Designing a minibinder against an Enterococcus phosphopantetheine-binding protein

The target is a phosphopantetheine-binding protein from Enterococcus, or possibly one domain of it.

Target sequence: MICGLFEEILRIKQVGIDDDFFELGGHSLKAVQLANGISKFSGVKVPLSDILQEKNARSLAEKVKESIAEGSLVLDSIEIVDDEEL

The site combines a helical surface, which mixes hydrophobic and polar side chains, with a short loop and an acidic C-terminal tail. The binder is a helical miniprotein of 94 residues.

Starting design: SPYLDAIFDELVDLIAKLIKGFYALDDPDVDIDEIKKKLRRLKKVIKKGEDYAENNLADDDEDKDNLEFATDNAKDMRQKVKKKIKKKEKALSQ

Structure prediction before any mutation:
């Protein structure tokens, strides 16, 4: 359960499924730990961007569920943009 | 380490700003050059993180694992935004 990861990483009790990770005291390293932890737990890649956009356990769980249903592919578009200026 | 924490902070901050930039590219009034500046800064911070991980962290260090996860995510975000900029610039030139 993602709420359990919130509780473990933030070192707090009683995280609700609609509680915002960042309002509960999450910050950059903890956000990385959360995304990496969910990815390892679920067996599918959960991008850090999902943490930054979804923010709560309910929406993250739904995103993970969608990813599991689609399989474990983590490859995005392979178009490599060559970048002399960027 | 305060240095490592700052790398995590800047990676996440730039990823968050680039997420906003990704959606802003749908707006015809978007400042593409400002988004490109963030892409270039993120490229530099990625290298800083990769160098730190290689030179200062053991292979089994939890911090190394997390930093590599963060830099990989940053690279993915850069490619996603670069692709959308390229598509938009092609559309504008047609």
């Amino acid at each position: 359960m993602i709420c359990g990861l919130f509780e473990e990483i933030l070192r707090i009790k009683q995280v609700g499924i609609d509680d915002d990770f960042f309002e509960l005291g999450g910050h950059s390293l903890k956000a990385v730990q959360l995304a990496n932890g969910i990815s390892k737990f679920s067996g599918v890649k959960v991008p850090l961007s999902d943490i930054l956009q979804e923010k709560n356990a309910r929406s993250l769980a739904e995103k993970v569920k969608e990813s599991i249903a689609e399989g474990s592919l983590v490859l995005d578009s392979i178009e490599i943009v060559d970048d002399e200026e960027l | 380490s305060p240095y490592l924490d700052a790398i995590f902070d800047e990676l996440v901050d730039l990823i968050a700003k680039l997420i906003k930039g990704f959606y802003a590219l749908d707006d015809p009034d978007v400042d593409i050059d400002e988004i490109k500046k963030k892409l270039r800064r993120l490229k530099k911070v990625i290298k800083k993180g990769e160098d730190y991980a290689e030179n200062n962290l053991a292979d089994d260090d939890e911090d190394k694992d997390n930093l590599e996860f963060a830099t990989d995510n940053a690279k993915d975000m850069r490619q996603k935004v670069k692709k959308k900029i390229k598509k938009k610039e092609k559309a504008l030139s047609q």

All structures and binding changes here are computed from modelled interfaces, not measured. Each variant is made from and compared with the template, meaning the best design so far, which at first is the starting design.

The binder's Asn73, in helix 3, rests against target Leu48 and hydrogen-bonds to its backbone. Binder Lys82 bonds to the backbone of target Val81 and touches Val81 and Leu86. Does N73H with K82H hurt or help binding?

Prediction: It hurts badly. The variant cannot be placed reliably on the target, so its contacts are unknown. A rigid histidine ring may fit poorly against the target backbone, though either edit could be responsible.

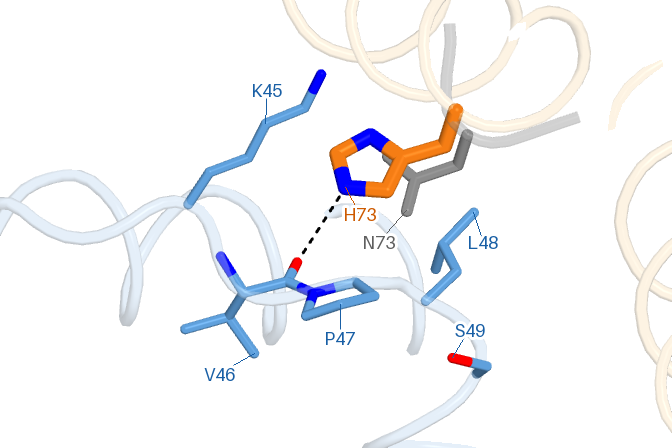
N73H is shown near target Lys45, Pro47 and Leu48, with the old side chain gray, the new one orange and target residues blue. The close-ups each come from a single predicted structure, whose polar contacts are dashed; only those that persist from model to model count as bonds in the text.

Binder Thr71 and Ala74, also in helix 3, make no lasting contact with the target. Would you keep or drop a variant carrying T71I and A74G?

Prediction: Either way; binding hardly shifts, and the template stays. Neither new residue engages the target, which probably explains the tolerance.

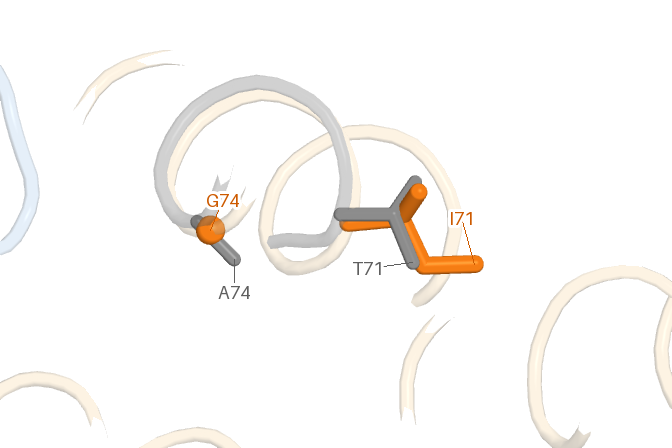
T71I and A74G are shown, with no target residue close enough to draw.

N73M replaces the binder asparagine that bonds to target Leu48, while K86D replaces a helix 3 lysine lying against target Val81. Does the pair leave binding unchanged?

Prediction: No, binding goes down. No dependable bound structure emerges. Methionine cannot reproduce asparagine's hydrogen bonding, and aspartate may be repelled by the target's acidic tail, but these possible causes cannot be separated.

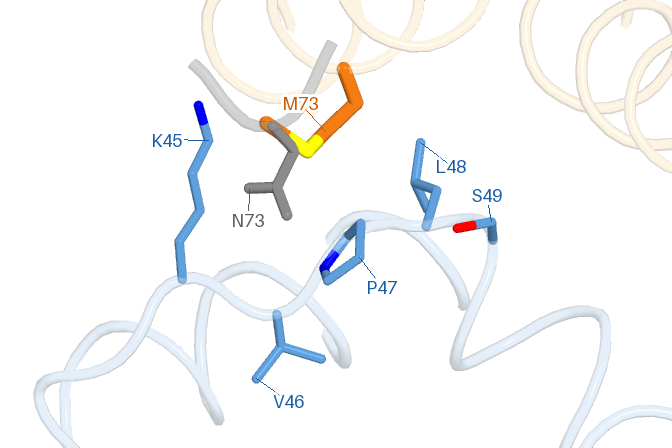
N73M is shown beside the target stretch from Lys45 to Ser49.

In helix 1, binder Phe8 leans on target Leu29 and Val32. Does F8R hurt or help?

Prediction: Neither. Arginine keeps those contacts and adds a hydrogen bond to target Ser28. Its long hydrocarbon stem seems to stand in for the ring, while the new bond brings no evident advantage.

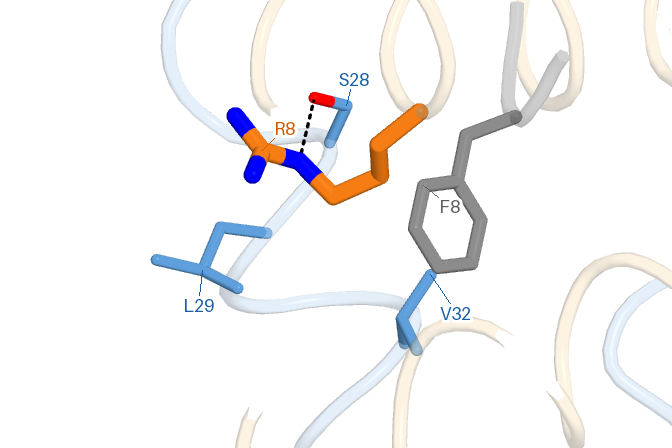
F8R is shown with target Ser28, Leu29 and Val32.

Binder Phe69, in helix 3, covers target Ala35 and Asn36. Would you keep the F69Y variant or drop it?

Prediction: Either would do; binding is about the same, so phenylalanine stays. Tyrosine preserves the packing and hydrogen-bonds to the backbone of target Val46. That bond may only repay the cost of taking the hydroxyl out of water.

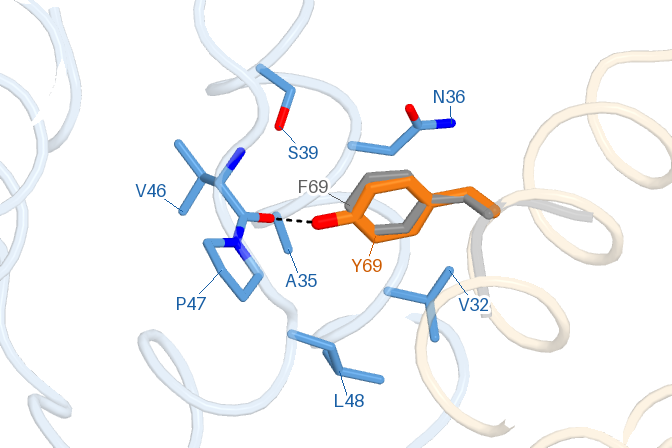
F69Y is shown among target residues including Ala35, Asn36 and Val46.

Farther along helix 3, binder Lys83 only grazes target Ser77, Glu79 and Val81. Does K83E leave binding unchanged?

Prediction: Yes, essentially unchanged. The glutamate settles against target Ile78. Reversing a charge near an acidic tail could be costly, but the lysine is perhaps too loosely engaged in this template to be missed.

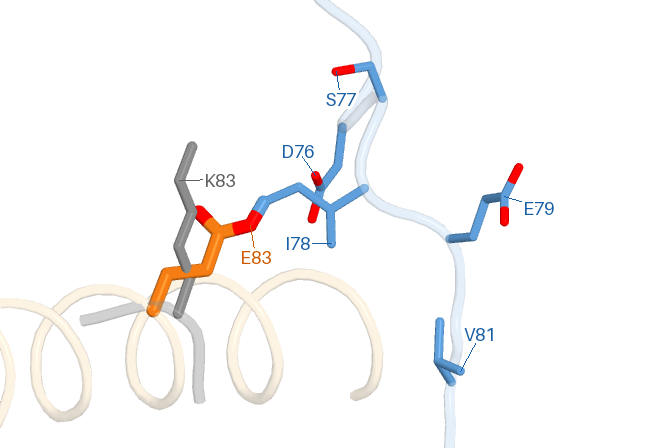
K83E is shown near target Ser77, Ile78, Glu79 and Val81.

Binder Ile19, in helix 1, contacts target Ser49, Leu52 and Gln53, and binder Phe69 lies on target Ala35 and Asn36. Does combining I19Q with F69W hurt or help?

Prediction: Neither. Glutamine retains only Ser49, to which it hydrogen-bonds, and binder Ile15 loses touch with target Leu52. Tryptophan keeps the old ring's contacts and also reaches target Leu48. The gains and losses may cancel, or each may be small.

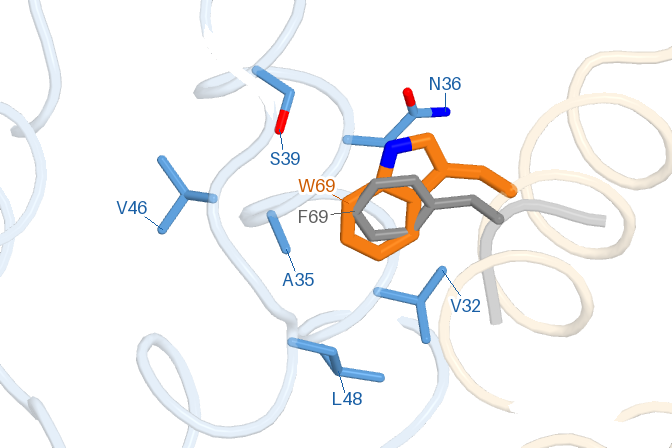
F69W is shown with target Val32, Ala35, Asn36 and Leu48.

Binder Tyr23, in helix 1, brushes target Gln53, while binder Lys82 holds the target's tail at Val81 and Leu86. Is a variant with Y23L and K82V worth keeping?

Prediction: It makes little difference to binding, and the template stays. Neither replacement holds a stable contact with the target, suggesting that this template can manage without the lysine's grip on the tail.

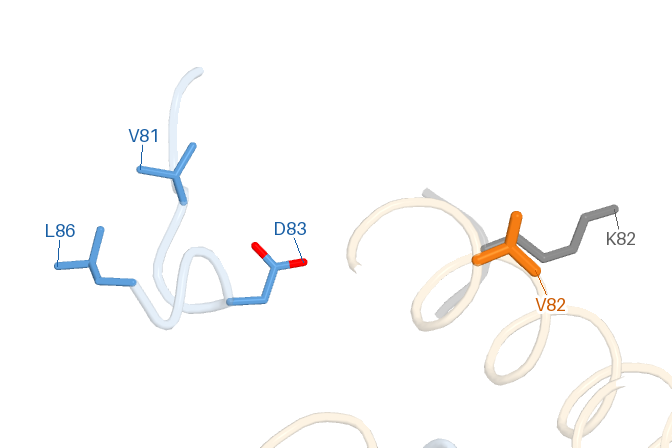
K82V is shown near target Val81, Asp83 and Leu86.

Y23L on its own removes the binder's glancing contact with target Gln53. Does it leave binding unchanged?

Prediction: Yes, much the same. Leucine again finds no regular partner. Since this edit is neutral alone, it is unlikely to have hidden a large penalty from K82V.

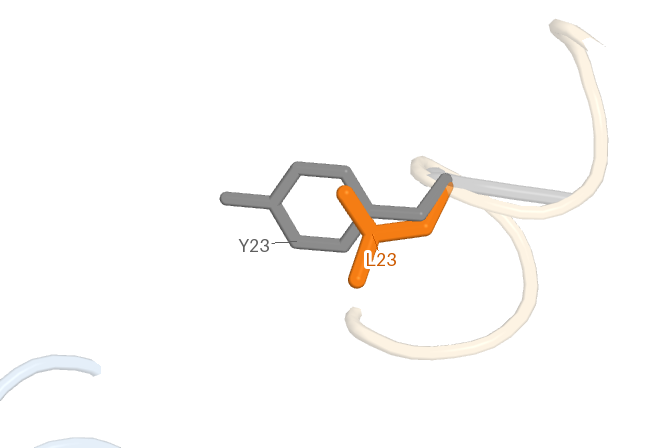
Y23L is shown with the old binder laid onto the new pose and no target residue near enough to draw.

Binder Ile15, in helix 1, sits against target Leu52. Does I15K hurt or help?

Prediction: It hurts greatly. The model finds no trustworthy arrangement of the complex. The Leu52 contact disappears harmlessly in the I19Q and F69W variant, so the likelier problem is placing a charge against a hydrophobic patch.

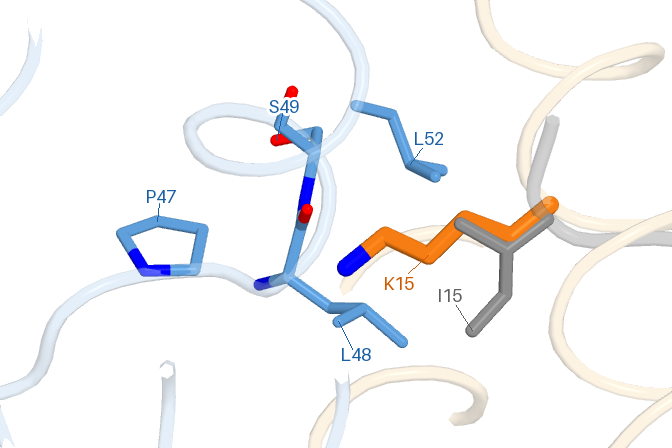
I15K is shown with target Pro47, Leu48, Ser49 and Leu52.

Binder Lys86 lies against Val81 in the target's tail. Would you keep K86M or drop it?

Prediction: Either way; binding holds about level, and lysine stays. Methionine touches the same valine, so this contact probably relies on a long side chain more than on its charge.

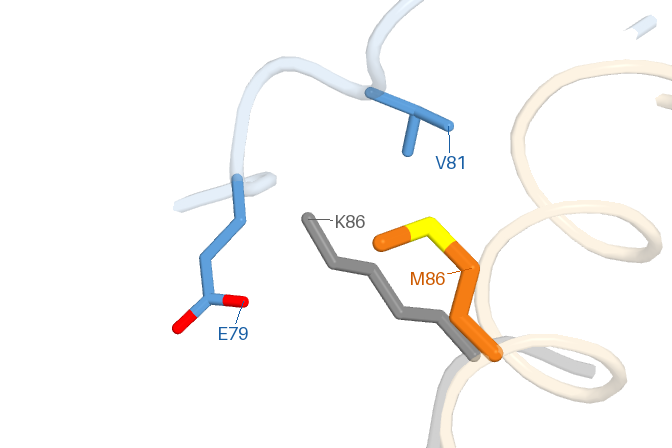
K86M is shown beside target Glu79 and Val81.

Binder Asp9, in helix 1, hydrogen-bonds to target Ser28, and binder Asn73 to the backbone of target Leu48. Do D9A and N73S together leave binding unchanged?

Prediction: Yes, nearly so. Alanine only skims Ser28, and serine touches Leu48 without the hydrogen bond. These bonds appear dispensable. If position 73 contributes to the losses with histidine and methionine, their bulk is a better explanation than a missing bond.

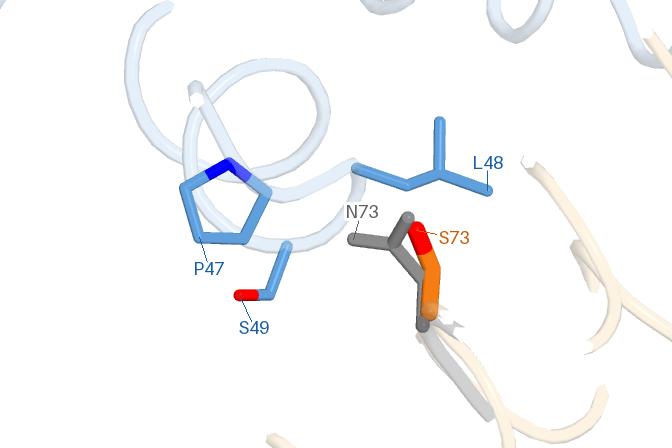
N73S is shown with target Pro47, Leu48 and Ser49.

Binder Asn66, in helix 3, nestles against target Val32 and Gln33 and hydrogen-bonds to Asn36, which binder Phe69 also touches. Does N66S with F69Y hurt or help?

Prediction: It hurts. The bound position is too uncertain to reveal new contacts. Because F69Y alone is neutral, suspicion falls on N66S or on the combination. Serine may be too short to do the asparagine's job.

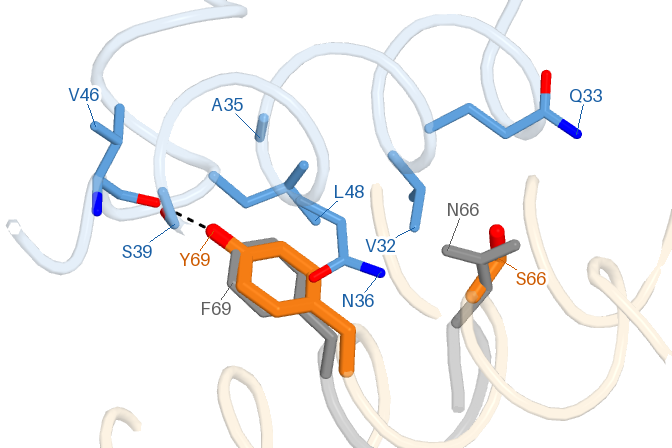
N66S and F69Y are shown near target Val32, Gln33, Ala35 and Asn36.

Binder Leu42, in helix 2, has no consistent target partner, while binder Asn73 meets target Leu48. Would you keep or drop a variant with L42M and N73D?

Prediction: Keep it; binding improves, and both edits enter the template. Asp73 preserves the packing and backbone bond at target Leu48, adds contact with Lys45 and Pro47, and forms a salt bridge with Lys45. Binder Ile15 now reaches target Leu48 too, while Met42 stays off the interface. Adding a complementary charge without adding bulk plausibly explains the gain, although N73D is not tested alone.

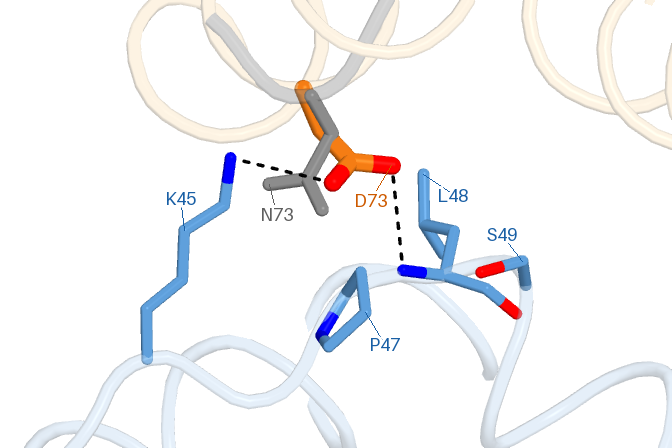
N73D is shown with target Lys45, Pro47, Leu48 and Ser49.

In this template, binder Lys83 forms a salt bridge with target Glu79. Does K83R leave binding unchanged?

Prediction: No, binding goes up, and K83R is carried forward. In place of the salt bridge, arginine hydrogen-bonds to the backbone of target Glu79 and lies against Glu79 and Val81. Its longer reach and broad guanidinium group may hold the tail more snugly.

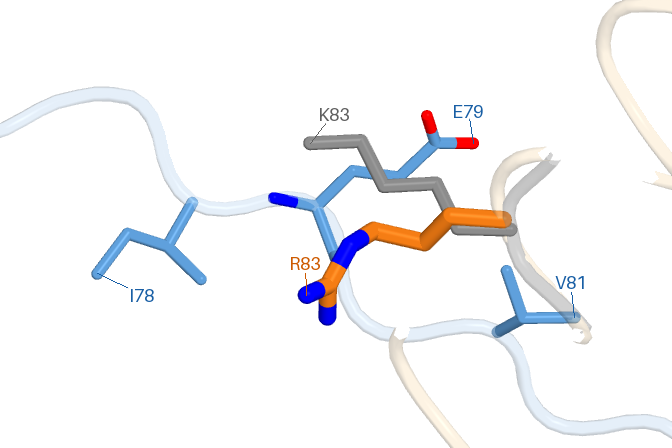
K83R is shown beside target Ile78, Glu79 and Val81.

Binder Arg40, in helix 2, touches target Glu85, and binder Lys82 still holds target Val81 and Leu86. Does R40F with K82A hurt or help?

Prediction: It hurts severely, so the variant is dropped. Phe40 finds no firm contact, and Ala82 scarcely reaches target Asp83. Binder Lys36 and Leu39 also lose their packing against target Leu86, as does binder Asp9 against target Ser28. Removing both positive charges may release the acidic tail. K82V is tolerated in the starting template, so the loss cannot simply be pinned on Lys82.

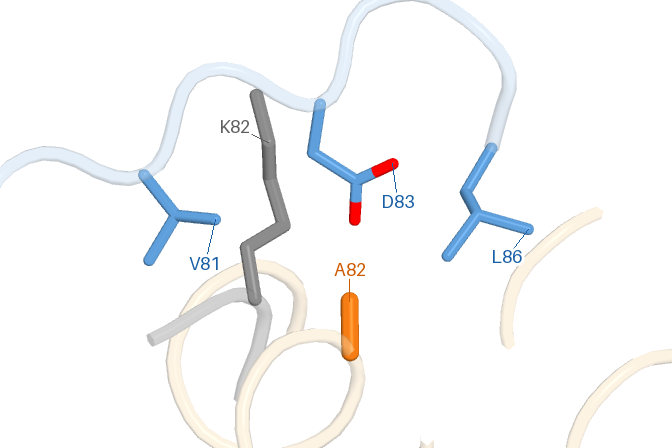
K82A is shown near target Val81, Asp83 and Leu86.

In helix 1, binder Ile19 contacts target Ser49, Leu52 and Gln53, while binder Phe22 has no persistent contact. Would you keep or drop I19M with F22L?

Prediction: Keep it; binding improves, and both edits join the template. Met19 touches target Ser49 and Leu52 but not Gln53, Leu22 remains unengaged, and binder Ile15 loses target Leu52. These contacts do not explain the gain, and neither edit can be credited alone.

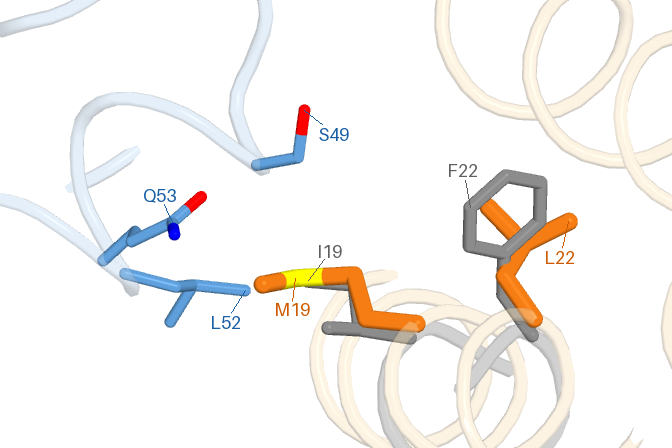
I19M and F22L are shown with target Ser49, Leu52 and Gln53.

The best design overall carries I19M, F22L, L42M, N73D and K83R. It is predicted to bind far better than the starting design, and its interface is modelled with confidence.

Final design: SPYLDAIFDELVDLIAKLMKGLYALDDPDVDIDEIKKKLRRMKKVIKKGEDYAENNLADDDEDKDNLEFATDDAKDMRQKVKRKIKKKEKALSQ

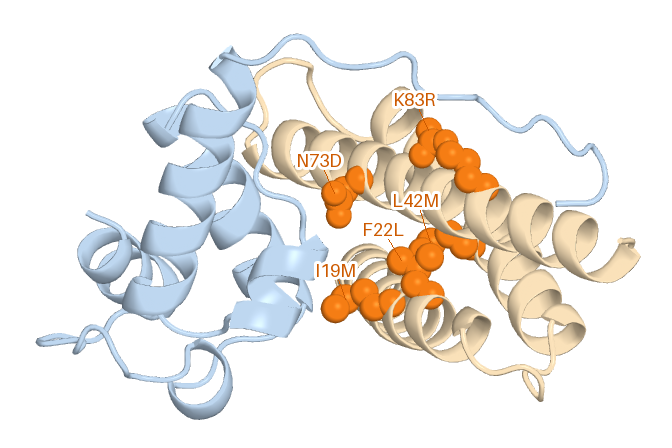
The final complex is shown with the target pale blue, the binder pale orange and side chains that differ from the start as orange spheres.

Against the target's helical surface, the predictions favor hydrophobic packing from binder helix 1, with Ile15 on target Leu48 and Met19 on Ser49 and Leu52. Binder position 8 accepts phenylalanine or arginine over target Leu29 and Val32. In binder helix 3, they favor Asn66 bonded to target Asn36, with phenylalanine, tyrosine or tryptophan acceptable at 69. Position 73 appears to suit a compact side chain, preferably aspartate, which reaches both target Lys45 and the Leu48 backbone.

Along the target's acidic tail, the predictions favor long, basic binder side chains, with arginine at 83 joined by Arg40, Lys82 and Lys86. An extra hydrogen bond alone is not expected to ensure tighter binding. The clearest thing to avoid is lysine at binder position 15. Paired edits also caution against bulk at 73, shortening Asn66, aspartate at 86, histidine at 82, and removing the positive charges at 40 and 82 together.